A minibinder against bacterial 2-dehydropantoate 2-reductase

The starting design is a 65-residue minibinder that lies with two helices against a bacterial 2-dehydropantoate 2-reductase. All structures and binding effects described here are computed, not measured.

Target: MQPIQHVTIFGAGAMGAVYASLFFEMNPACVSFMAKGERAERLRTQGIIVNEKHYAIPVVTPEDLSPPSDLIIVALKHHRLQEALPDLKYRVGDDTIFLSVMNGLDSEAMIGAMYGSEKVLYAIAVGIDALREDSKVVYTNQGKIFFGEAENPTLTERVKRVQDFFERAGIIYETPQDMIRLLWWKFMINVGVNQSSAVLRAPFGVFQKSEDARALMETAMREVVELAQAANVNLVEEDIRNWYNFLFTLSPNGKTSMLQDLEAGRKTEVEIFGGKVVELSKTYSIPTPVNQTLLRIIKVLESSYR

Starting design: MMTDEEFEKFKKEVKEGVKKRREEGGDDSSFSSKSFKSSKDLNIAIEDLFFYYMAHPKDFKDLKL

Backbone model:
Amino acid sequence: MQPIQHVTIFGAGAMGAVYASLFFEMNPACVSFMAKGERAERLRTQGIIVNEKHYAIPVVTPEDLSPPSDLIIVALKHHRLQEALPDLKYRVGDDTIFLSVMNGLDSEAMIGAMYGSEKVLYAIAVGIDALREDSKVVYTNQGKIFFGEAENPTLTERVKRVQDFFERAGIIYETPQDMIRLLWWKFMINVGVNQSSAVLRAPFGVFQKSEDARALMETAMREVVELAQAANVNLVEEDIRNWYNFLFTLSPNGKTSMLQDLEAGRKTEVEIFGGKVVELSKTYSIPTPVNQTLLRIIKVLESSYR
Amino acid sequence: MMTDEEFEKFKKEVKEGVKKRREEGGDDSSFSSKSFKSSKDLNIAIEDLFFYYMAHPKDFKDLKL
Repeated sequence: MQPIQHVTIFGAGAMGAVYASLFFEMNPACVSFMAKGERAERLRTQGIIVNEKHYAIPVVTPEDLSPPSDLIIVALKHHRLQEALPDLKYRVGDDTIFLSVMNGLDSEAMIGAMYGSEKVLYAIAVGIDALREDSKVVYTNQGKIFFGEAENPTLTERVKRVQDFFERAGIIYETPQDMIRLLWWKFMINVGVNQSSAVLRAPFGVFQKSEDARALMETAMREVVELAQAANVNLVEEDIRNWYNFLFTLSPNGKTSMLQDLEAGRKTEVEIFGGKVVELSKTYSIPTPVNQTLLRIIKVLESSYR
Repeated sequence: MMTDEEFEKFKKEVKEGVKKRREEGGDDSSFSSKSFKSSKDLNIAIEDLFFYYMAHPKDFKDLKL
């Protein structure tokens, strides 16, 4: 097993900047951003600032023929992934591992379709509180990356390679036995509470106190549970109850990221939540009318603020 | 990885933080506890705990916070 010596960060948003800064702190030579055009020029000339510290992290462009990376962390917004993914062509070698910290269910399959599914590990990032404004990123919690093969009764060599690298860099992680279950449970939560909170303009406290808010959220989540079962994913009705236990412990004033995007006039991630549910509905011939309705409402709301 | 003892301590810390925040009416701006310096840190710990249980479902049935 060859140790990981270099990581490419694909996406210099809030999350990508945090991870890049952590790798840079371990070893400035082990990390690069992938970028092009004006973004590459800004990163090269200005660097990034993370928690008031300046980082001049190297930048590779799609045309660079330098050696491939051992690890590529994908931290783009979904709407950029399809058109940007070919830019990684010269970063990918025989032993390259991909790890996507993007929300939703699609990024691993999209990466695998282009570069080979055997190069892709599954991942989710939870608990990271990074905010980016211009070239400055502020965070207090890096969160945790859950990652691995789809199933991990034992650890594969490539999972161990990534674990060893994360340990050296101080990246907090866990490898669960059933990674797909976590991916879909996070997806179910996002589909249910993020979309409902956006349409209702509601913090978590509204869901804690209102049966009607919970009913909307829950019916959206049940459509995901039914799709998960058709996809042979271990997600069941009880997992919505597990979400309720979680919901009732959260701060009542907390807001979902989708509500925050909508309030700021930004494009939401509705396409990878409600949009994905509607896509899966067609694939499995299972009706998802609640998510179809939420998708339409949110798309109208996005148009109204842009 | 947490030992069983470390994990039980972590669970108790989260339970105590949630209880304290509920008793204080859920006001984020002034919240702190012995184990968590802010309401945000407690929320991150809560998220970590629940994702742990989702990864280890045999243990989840009796969790109450």

The binder's second helix supplies most of the interface. Its Phe51 sits among target residues Ile124, Val126, Phe146, Leu182, Trp185 and Lys186, while its Ile46 and Phe50 lean on target Phe246. From the first helix, Val18, Arg21 and Arg22 reach the target's Phe248 to Ser251 stretch. Throughout, residues numbered up to 65 are the binder's, and higher numbers are the target's. Each variant is built on and compared with the template, the best design so far.

Changing isoleucine 44 to lysine and isoleucine 46 to valine leaves predicted affinity about the same. Lys44 only grazes Asn141, and Val46 keeps Thr249 but loses Phe246. The binder shifts, bringing Phe50 against Trp185 and Tyr53 against Phe246, which may offset the losses. The template stays.

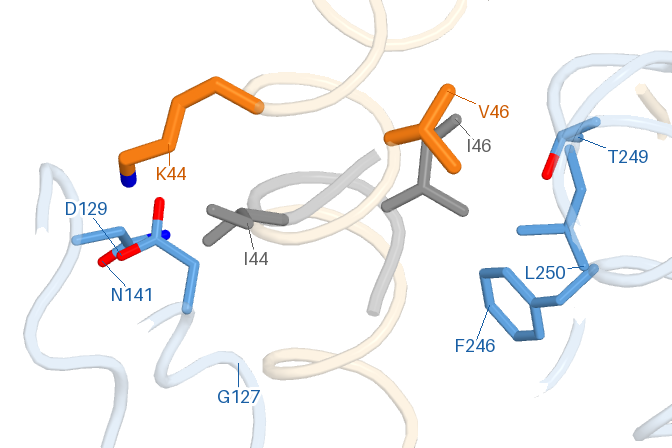
Isoleucine 44 to lysine and isoleucine 46 to valine, with old side chains gray, new ones orange, and target residues such as Asn141 and Phe246 blue. Throughout, dashed lines are the polar contacts of just the one model drawn; only those that persist from model to model count as bonds in the text.

Arginine 21 to leucine with isoleucine 46 to alanine is strongly disfavored by the calculation. No reliable placement emerges. In the template, Arg21 hydrogen-bonds to the Thr249 backbone and Ile46 rests on Phe246 and Thr249, a surface that alanine may be too small to cover.

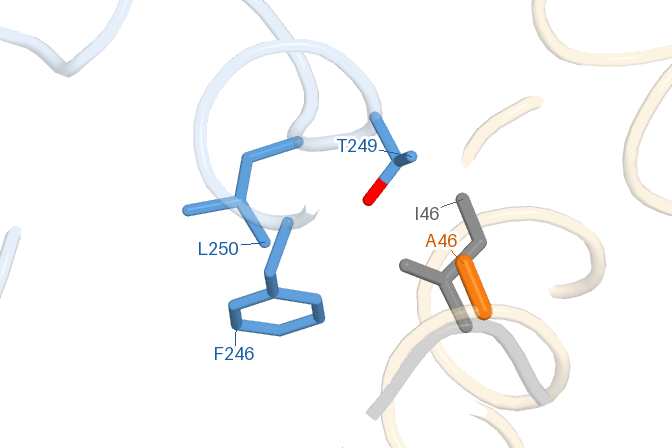
Isoleucine 46 to alanine, beside target Phe246, Thr249 and Leu250.

With arginine 21 to alanine and serine 39 to phenylalanine, predicted affinity is far lower. The binder's position becomes uncertain. Alanine cannot make the arginine's hydrogen bond, and a bulky ring may not fit where Ser39 skims Ser251.

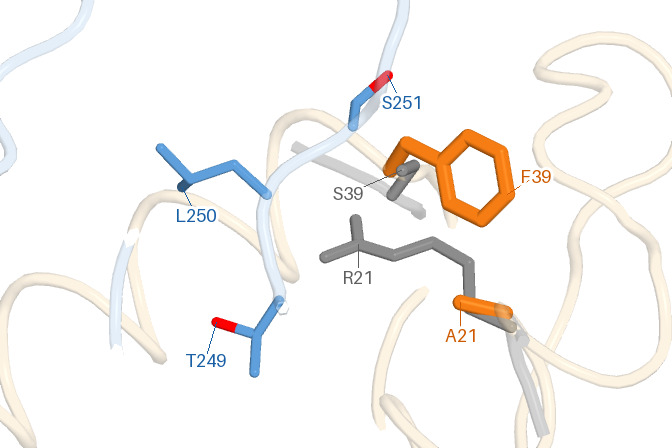
Arginine 21 to alanine and serine 39 to phenylalanine, near target Thr249 and Ser251.

Mutating aspartate 28 to leucine and isoleucine 44 to asparagine decreases predicted affinity. No dependable complex results. Leucine cannot reproduce Asp28's hydrogen bond to Ser251, and polar asparagine may cover Gly127 and Asn141 less well than isoleucine.

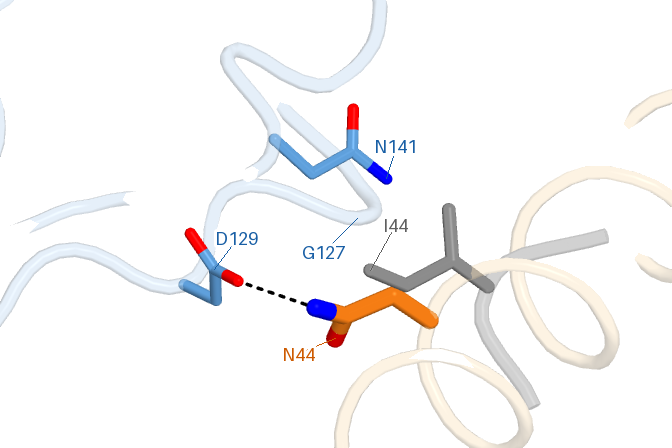
Isoleucine 44 to asparagine, facing target Gly127, Asp129 and Asn141.

For valine 18 to asparagine with isoleucine 44 to serine, predicted affinity decreases sharply. Both put polar groups where nonpolar ones meet the target, at Thr249 and at Gly127 and Asn141 respectively. Lost packing is a plausible cause, though the modelled complex is too uncertain to show it.

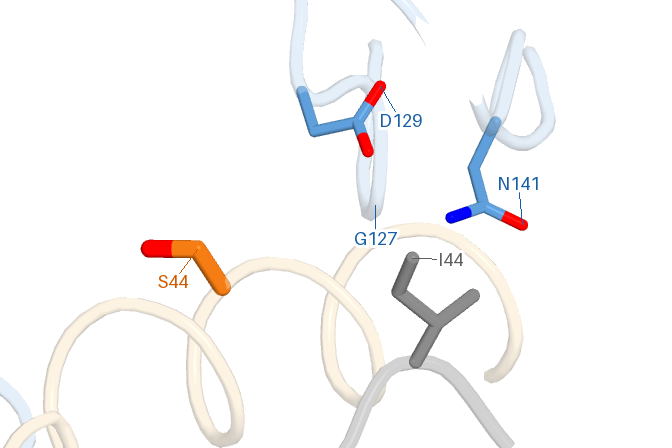
Isoleucine 44 to serine, overlaid on the template's pose by target Gly127 and Asn141.

The variant with phenylalanine 50 to glycine and alanine 55 to methionine is heavily disfavored by the calculation. It finds no clear seat on the target. Glycine removes the ring lying against Asn245 and Phe246 and tends to loosen helices, while methionine may crowd Leu182.

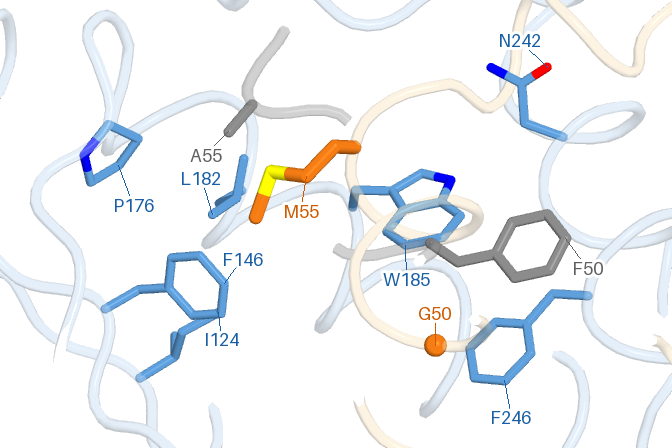
Phenylalanine 50 to glycine and alanine 55 to methionine, overlaid on the template's pose near target Leu182 and Phe246.

Combining arginine 22 to phenylalanine, lysine 40 to leucine and phenylalanine 51 to leucine gives much lower predicted affinity. The pose is unresolved. The old side chains provide a hydrogen bond to the Phe248 backbone, a salt bridge to Asp129 and the ring in the hydrophobic pocket, and any of these losses could matter.

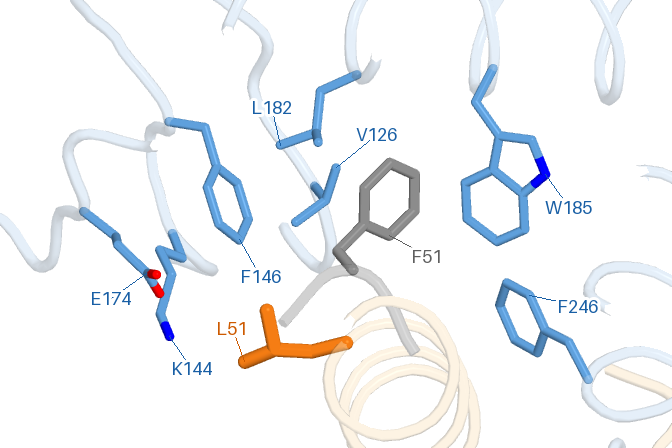
Phenylalanine 51 to leucine, overlaid on the template's pose among target Val126, Phe146, Leu182 and Trp185.

Arginine 22 to serine, phenylalanine 50 to arginine and leucine 65 to phenylalanine together decrease predicted affinity greatly. No trustworthy arrangement is found. Serine probably cannot reach the Phe248 backbone, arginine brings charge to the Phe246 surface, and phenylalanine adds bulk at Thr249.

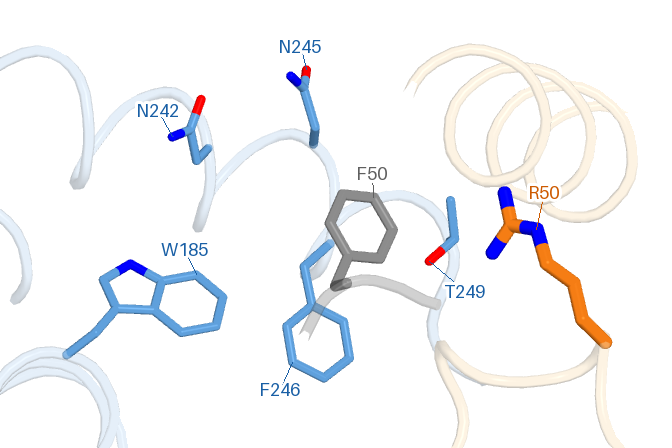
Phenylalanine 50 to arginine, overlaid on the template's pose beside target Asn245 and Phe246.

With arginine 21 to leucine and histidine 56 to phenylalanine, predicted affinity is far higher. Leu21 gives up the hydrogen bond to Thr249 but stays against Ser251. Phe56 trades a hydrogen bond to Glu174 for packing along Glu174 and Thr175. Elsewhere, Asp28 gains a hydrogen bond to Asn253, while Ala55 leaves Leu182. Exposed hydrogen bonds compete with water, so covering these surfaces may be worth more, though neither mutation is tested alone. Leu21 also appeared with Ala46, which now makes that alanine the likelier source of the earlier drop. This variant becomes the template.

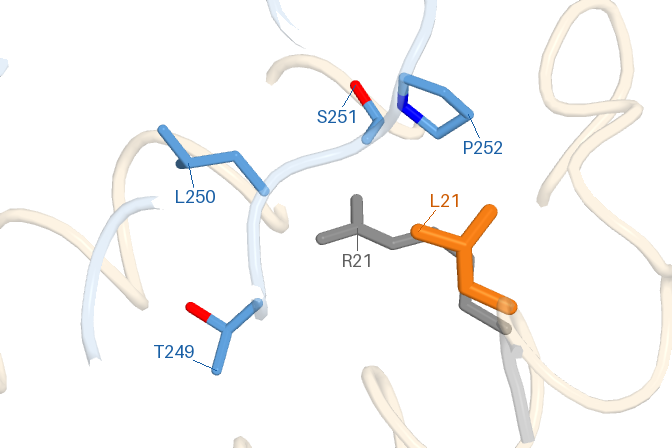
Arginine 21 to leucine, alongside target Thr249, Ser251 and Pro252.

Leucine 21 to threonine with phenylalanine 50 to aspartate is strongly disfavored by the calculation. The binder cannot be placed with confidence. Aspartate substitutes a short, charged group for a ring spanning Asn245, Phe246 and Thr249, which is probably costly, and threonine offers Ser251 less nonpolar surface.

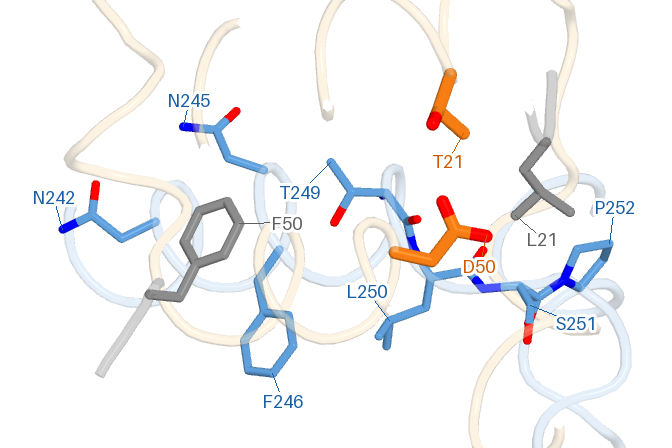
Leucine 21 to threonine and phenylalanine 50 to aspartate, overlaid on the template's pose near target Phe246 and Ser251.

Changing valine 18 to glutamine and phenylalanine 50 to isoleucine makes predicted affinity much lower. The docking is again uncertain. Val18 only brushes Thr249 in this template, so branched isoleucine may be a poor substitute for the flat ring, although glutamine could also contribute.

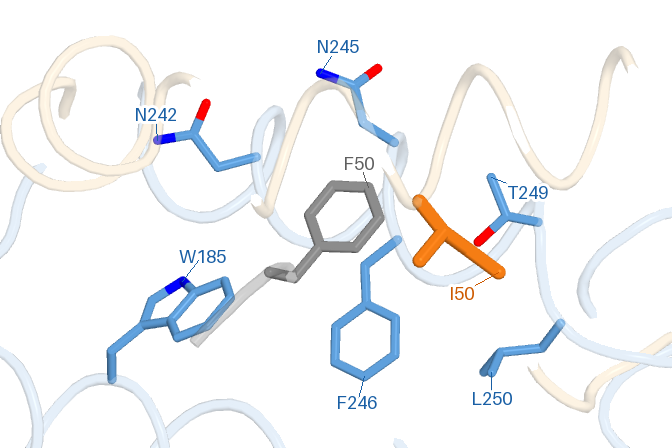
Phenylalanine 50 to isoleucine, overlaid on the template's pose by target Asn245, Phe246 and Thr249.

For glycine 26 to phenylalanine with glutamate 47 to phenylalanine, predicted affinity decreases steeply. Phe26 settles on Pro252, and position 47 turns from Val126 and Phe246 toward Phe204, Trp243 and Leu250, while Arg22 loses its hydrogen bond to Phe248. The new packing does not explain the drop; strain from replacing a loop glycine or accommodating a large ring might.

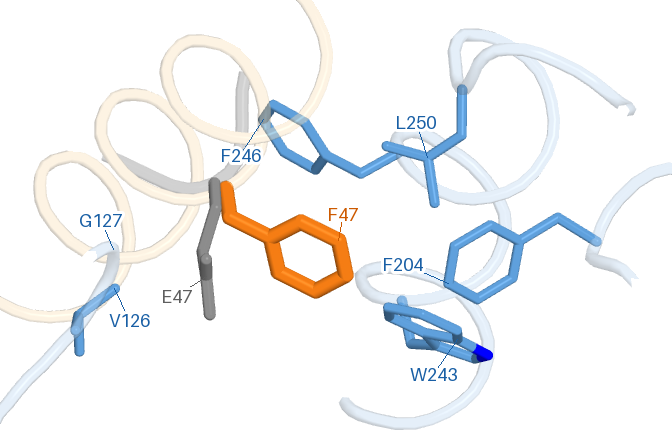
Glutamate 47 to phenylalanine, among target Val126, Phe204, Trp243 and Phe246.

Glutamate 24 to asparagine with aspartate 48 to isoleucine is favored by the calculation. Position 24 has no lasting target contact before or after. Ile48 forfeits the salt bridge to Lys144 but still lies against that residue, whose long carbon chain may suit a nonpolar neighbor. Ala55 regains Leu182 and the binder's N-terminus meets Tyr173 and Glu174, while Arg22 and Asp41 lose hydrogen bonds. Both mutations enter the template, their separate effects unknown.

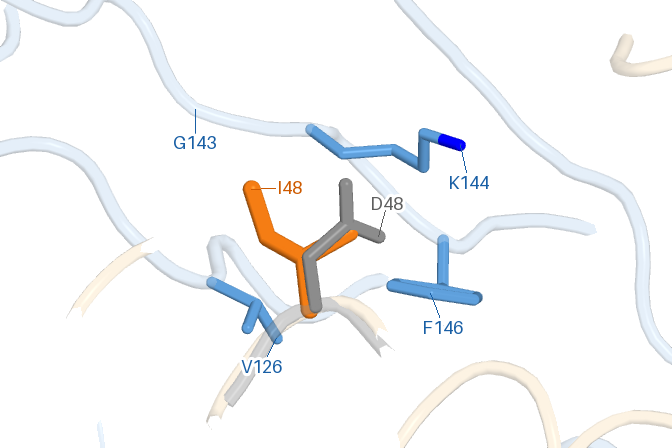
Aspartate 48 to isoleucine, next to target Val126, Lys144 and Phe146.

With phenylalanine 7 to leucine, methionine 54 to phenylalanine and proline 57 to glycine, predicted affinity increases. Where Met54 touches Trp185, Phe54 also reaches Arg181, Leu182 and Asp239, and Phe60 joins it against Trp185. Gly57 drops the proline's contact with Gln177, and position 7 has no steady partner on the target. The ring's broader coverage is a plausible explanation, but it is not isolated. All three mutations are carried forward.

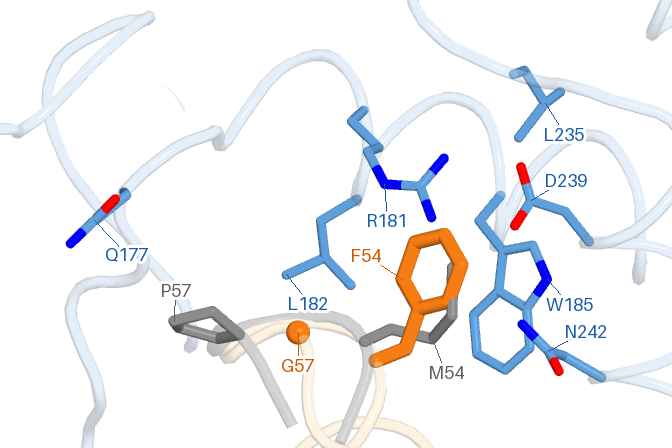
Methionine 54 to phenylalanine and proline 57 to glycine, near target Gln177, Arg181 and Trp185.

Mutating glutamate 47 to leucine and alanine 55 to serine gives far lower predicted affinity. Leu47 keeps Val126 and Phe246, and Ser55 keeps Phe146 and Pro176 but loses Leu182. Phe50 also parts from Thr249, and Phe51 from Phe246. These modest shifts hardly explain so large a drop, though a hydroxyl may be costly in the nonpolar niche around position 55.

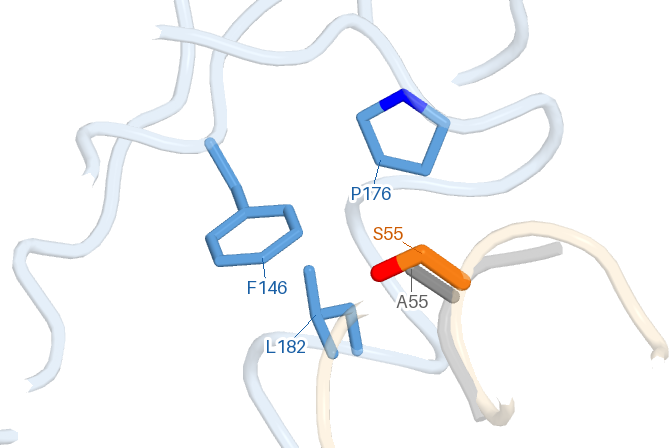
Alanine 55 to serine, beside target Phe146, Pro176 and Leu182.

The pairing of phenylalanine 50 to lysine and leucine 65 to alanine is heavily disfavored by the calculation. No convincing bound pose appears. Both original side chains touch Thr249, and a flexible, charged lysine and a small alanine probably leave that patch poorly covered.

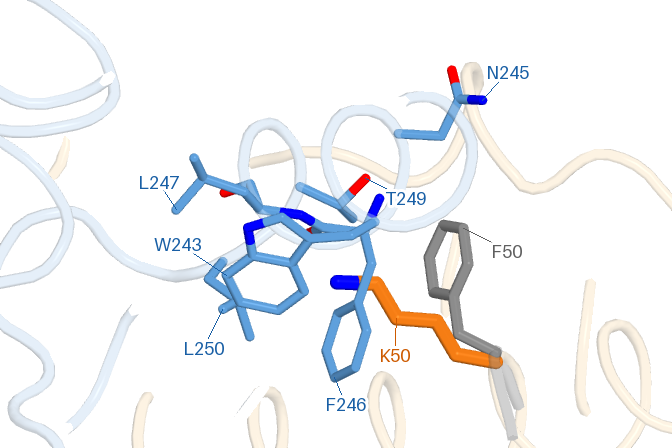
Phenylalanine 50 to lysine, overlaid on the template's pose against target Phe246 and Thr249.

With asparagine 43 to tyrosine, tyrosine 52 to leucine and alanine 55 to glutamate, predicted affinity is much lower. The binder's placement is unreliable. Tyr43 likely disrupts the hydrogen bond to the Ser251 backbone, Leu52 removes a ring from Glu174, and Glu55 would push a charge toward Phe146, Pro176 and Leu182.

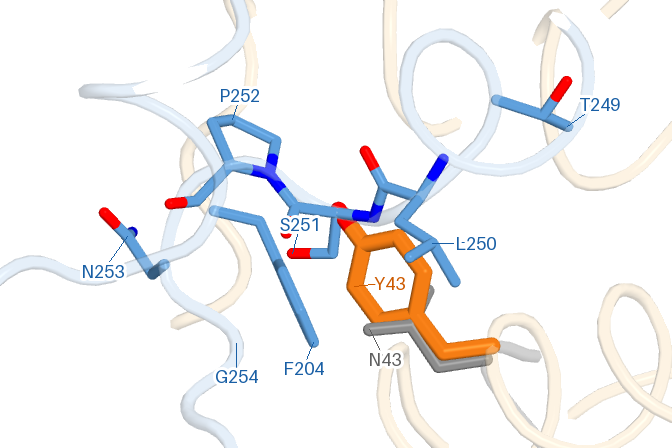
Asparagine 43 to tyrosine, overlaid on the template's pose by target Leu250 and Ser251.

The best design overall carries Leu7, Leu21, Asn24, Ile48, Phe54, Phe56 and Gly57. Its predicted affinity is far higher than the starting design's, and its interface is modelled with confidence.

Final design: MMTDEELEKFKKEVKEGVKKLRENGGDDSSFSSKSFKSSKDLNIAIEILFFYYFAFGKDFKDLKL

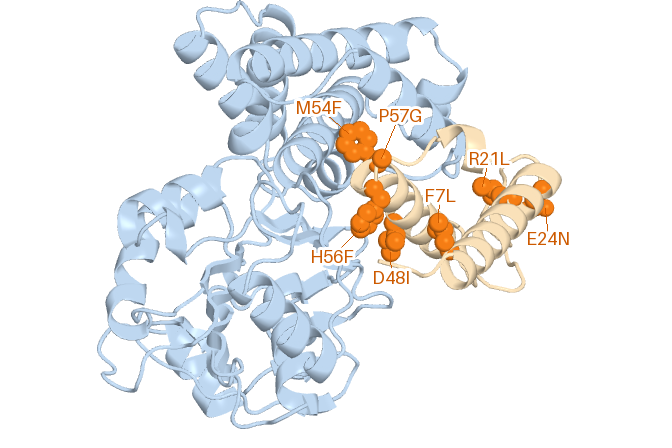
The final complex, with the target pale blue, the binder pale orange and side chains that differ from the start as orange spheres.

The predictions favor a helix that presents a broad, largely aromatic face to this target. Phe51 fills the pocket around Val126, Phe146, Leu182 and Trp185, Phe50 and Ile46 cover Phe246 and Thr249, and small Ala55 fits beside Pro176. The favored variants extend this face with phenylalanine at 54 and 56, isoleucine at 48 and, on the first helix, leucine at 21, though each arrives with other mutations. Around it, the best design keeps Ile44 against Gly127, Glu47 against Val126 and Phe246, and polar links from Arg22 to Phe248, Asp28 to Ser251 and Asn253, Lys40 to Asp129, and Asn43 to Ser251.

The predictions argue most consistently against replacing Phe50: variants with glycine, arginine, aspartate, isoleucine or lysine there are all strongly disfavored. With the same caveat that mutations come in groups, they also discourage larger or polar residues at 55, alanine at 46, leucine at 51, tyrosine at 43, and serine or asparagine at 44, although lysine at 44 with valine at 46 is tolerated. Added hydrophobicity is not favored everywhere, since both variants that replace Glu47 with a nonpolar residue have far lower predicted affinity.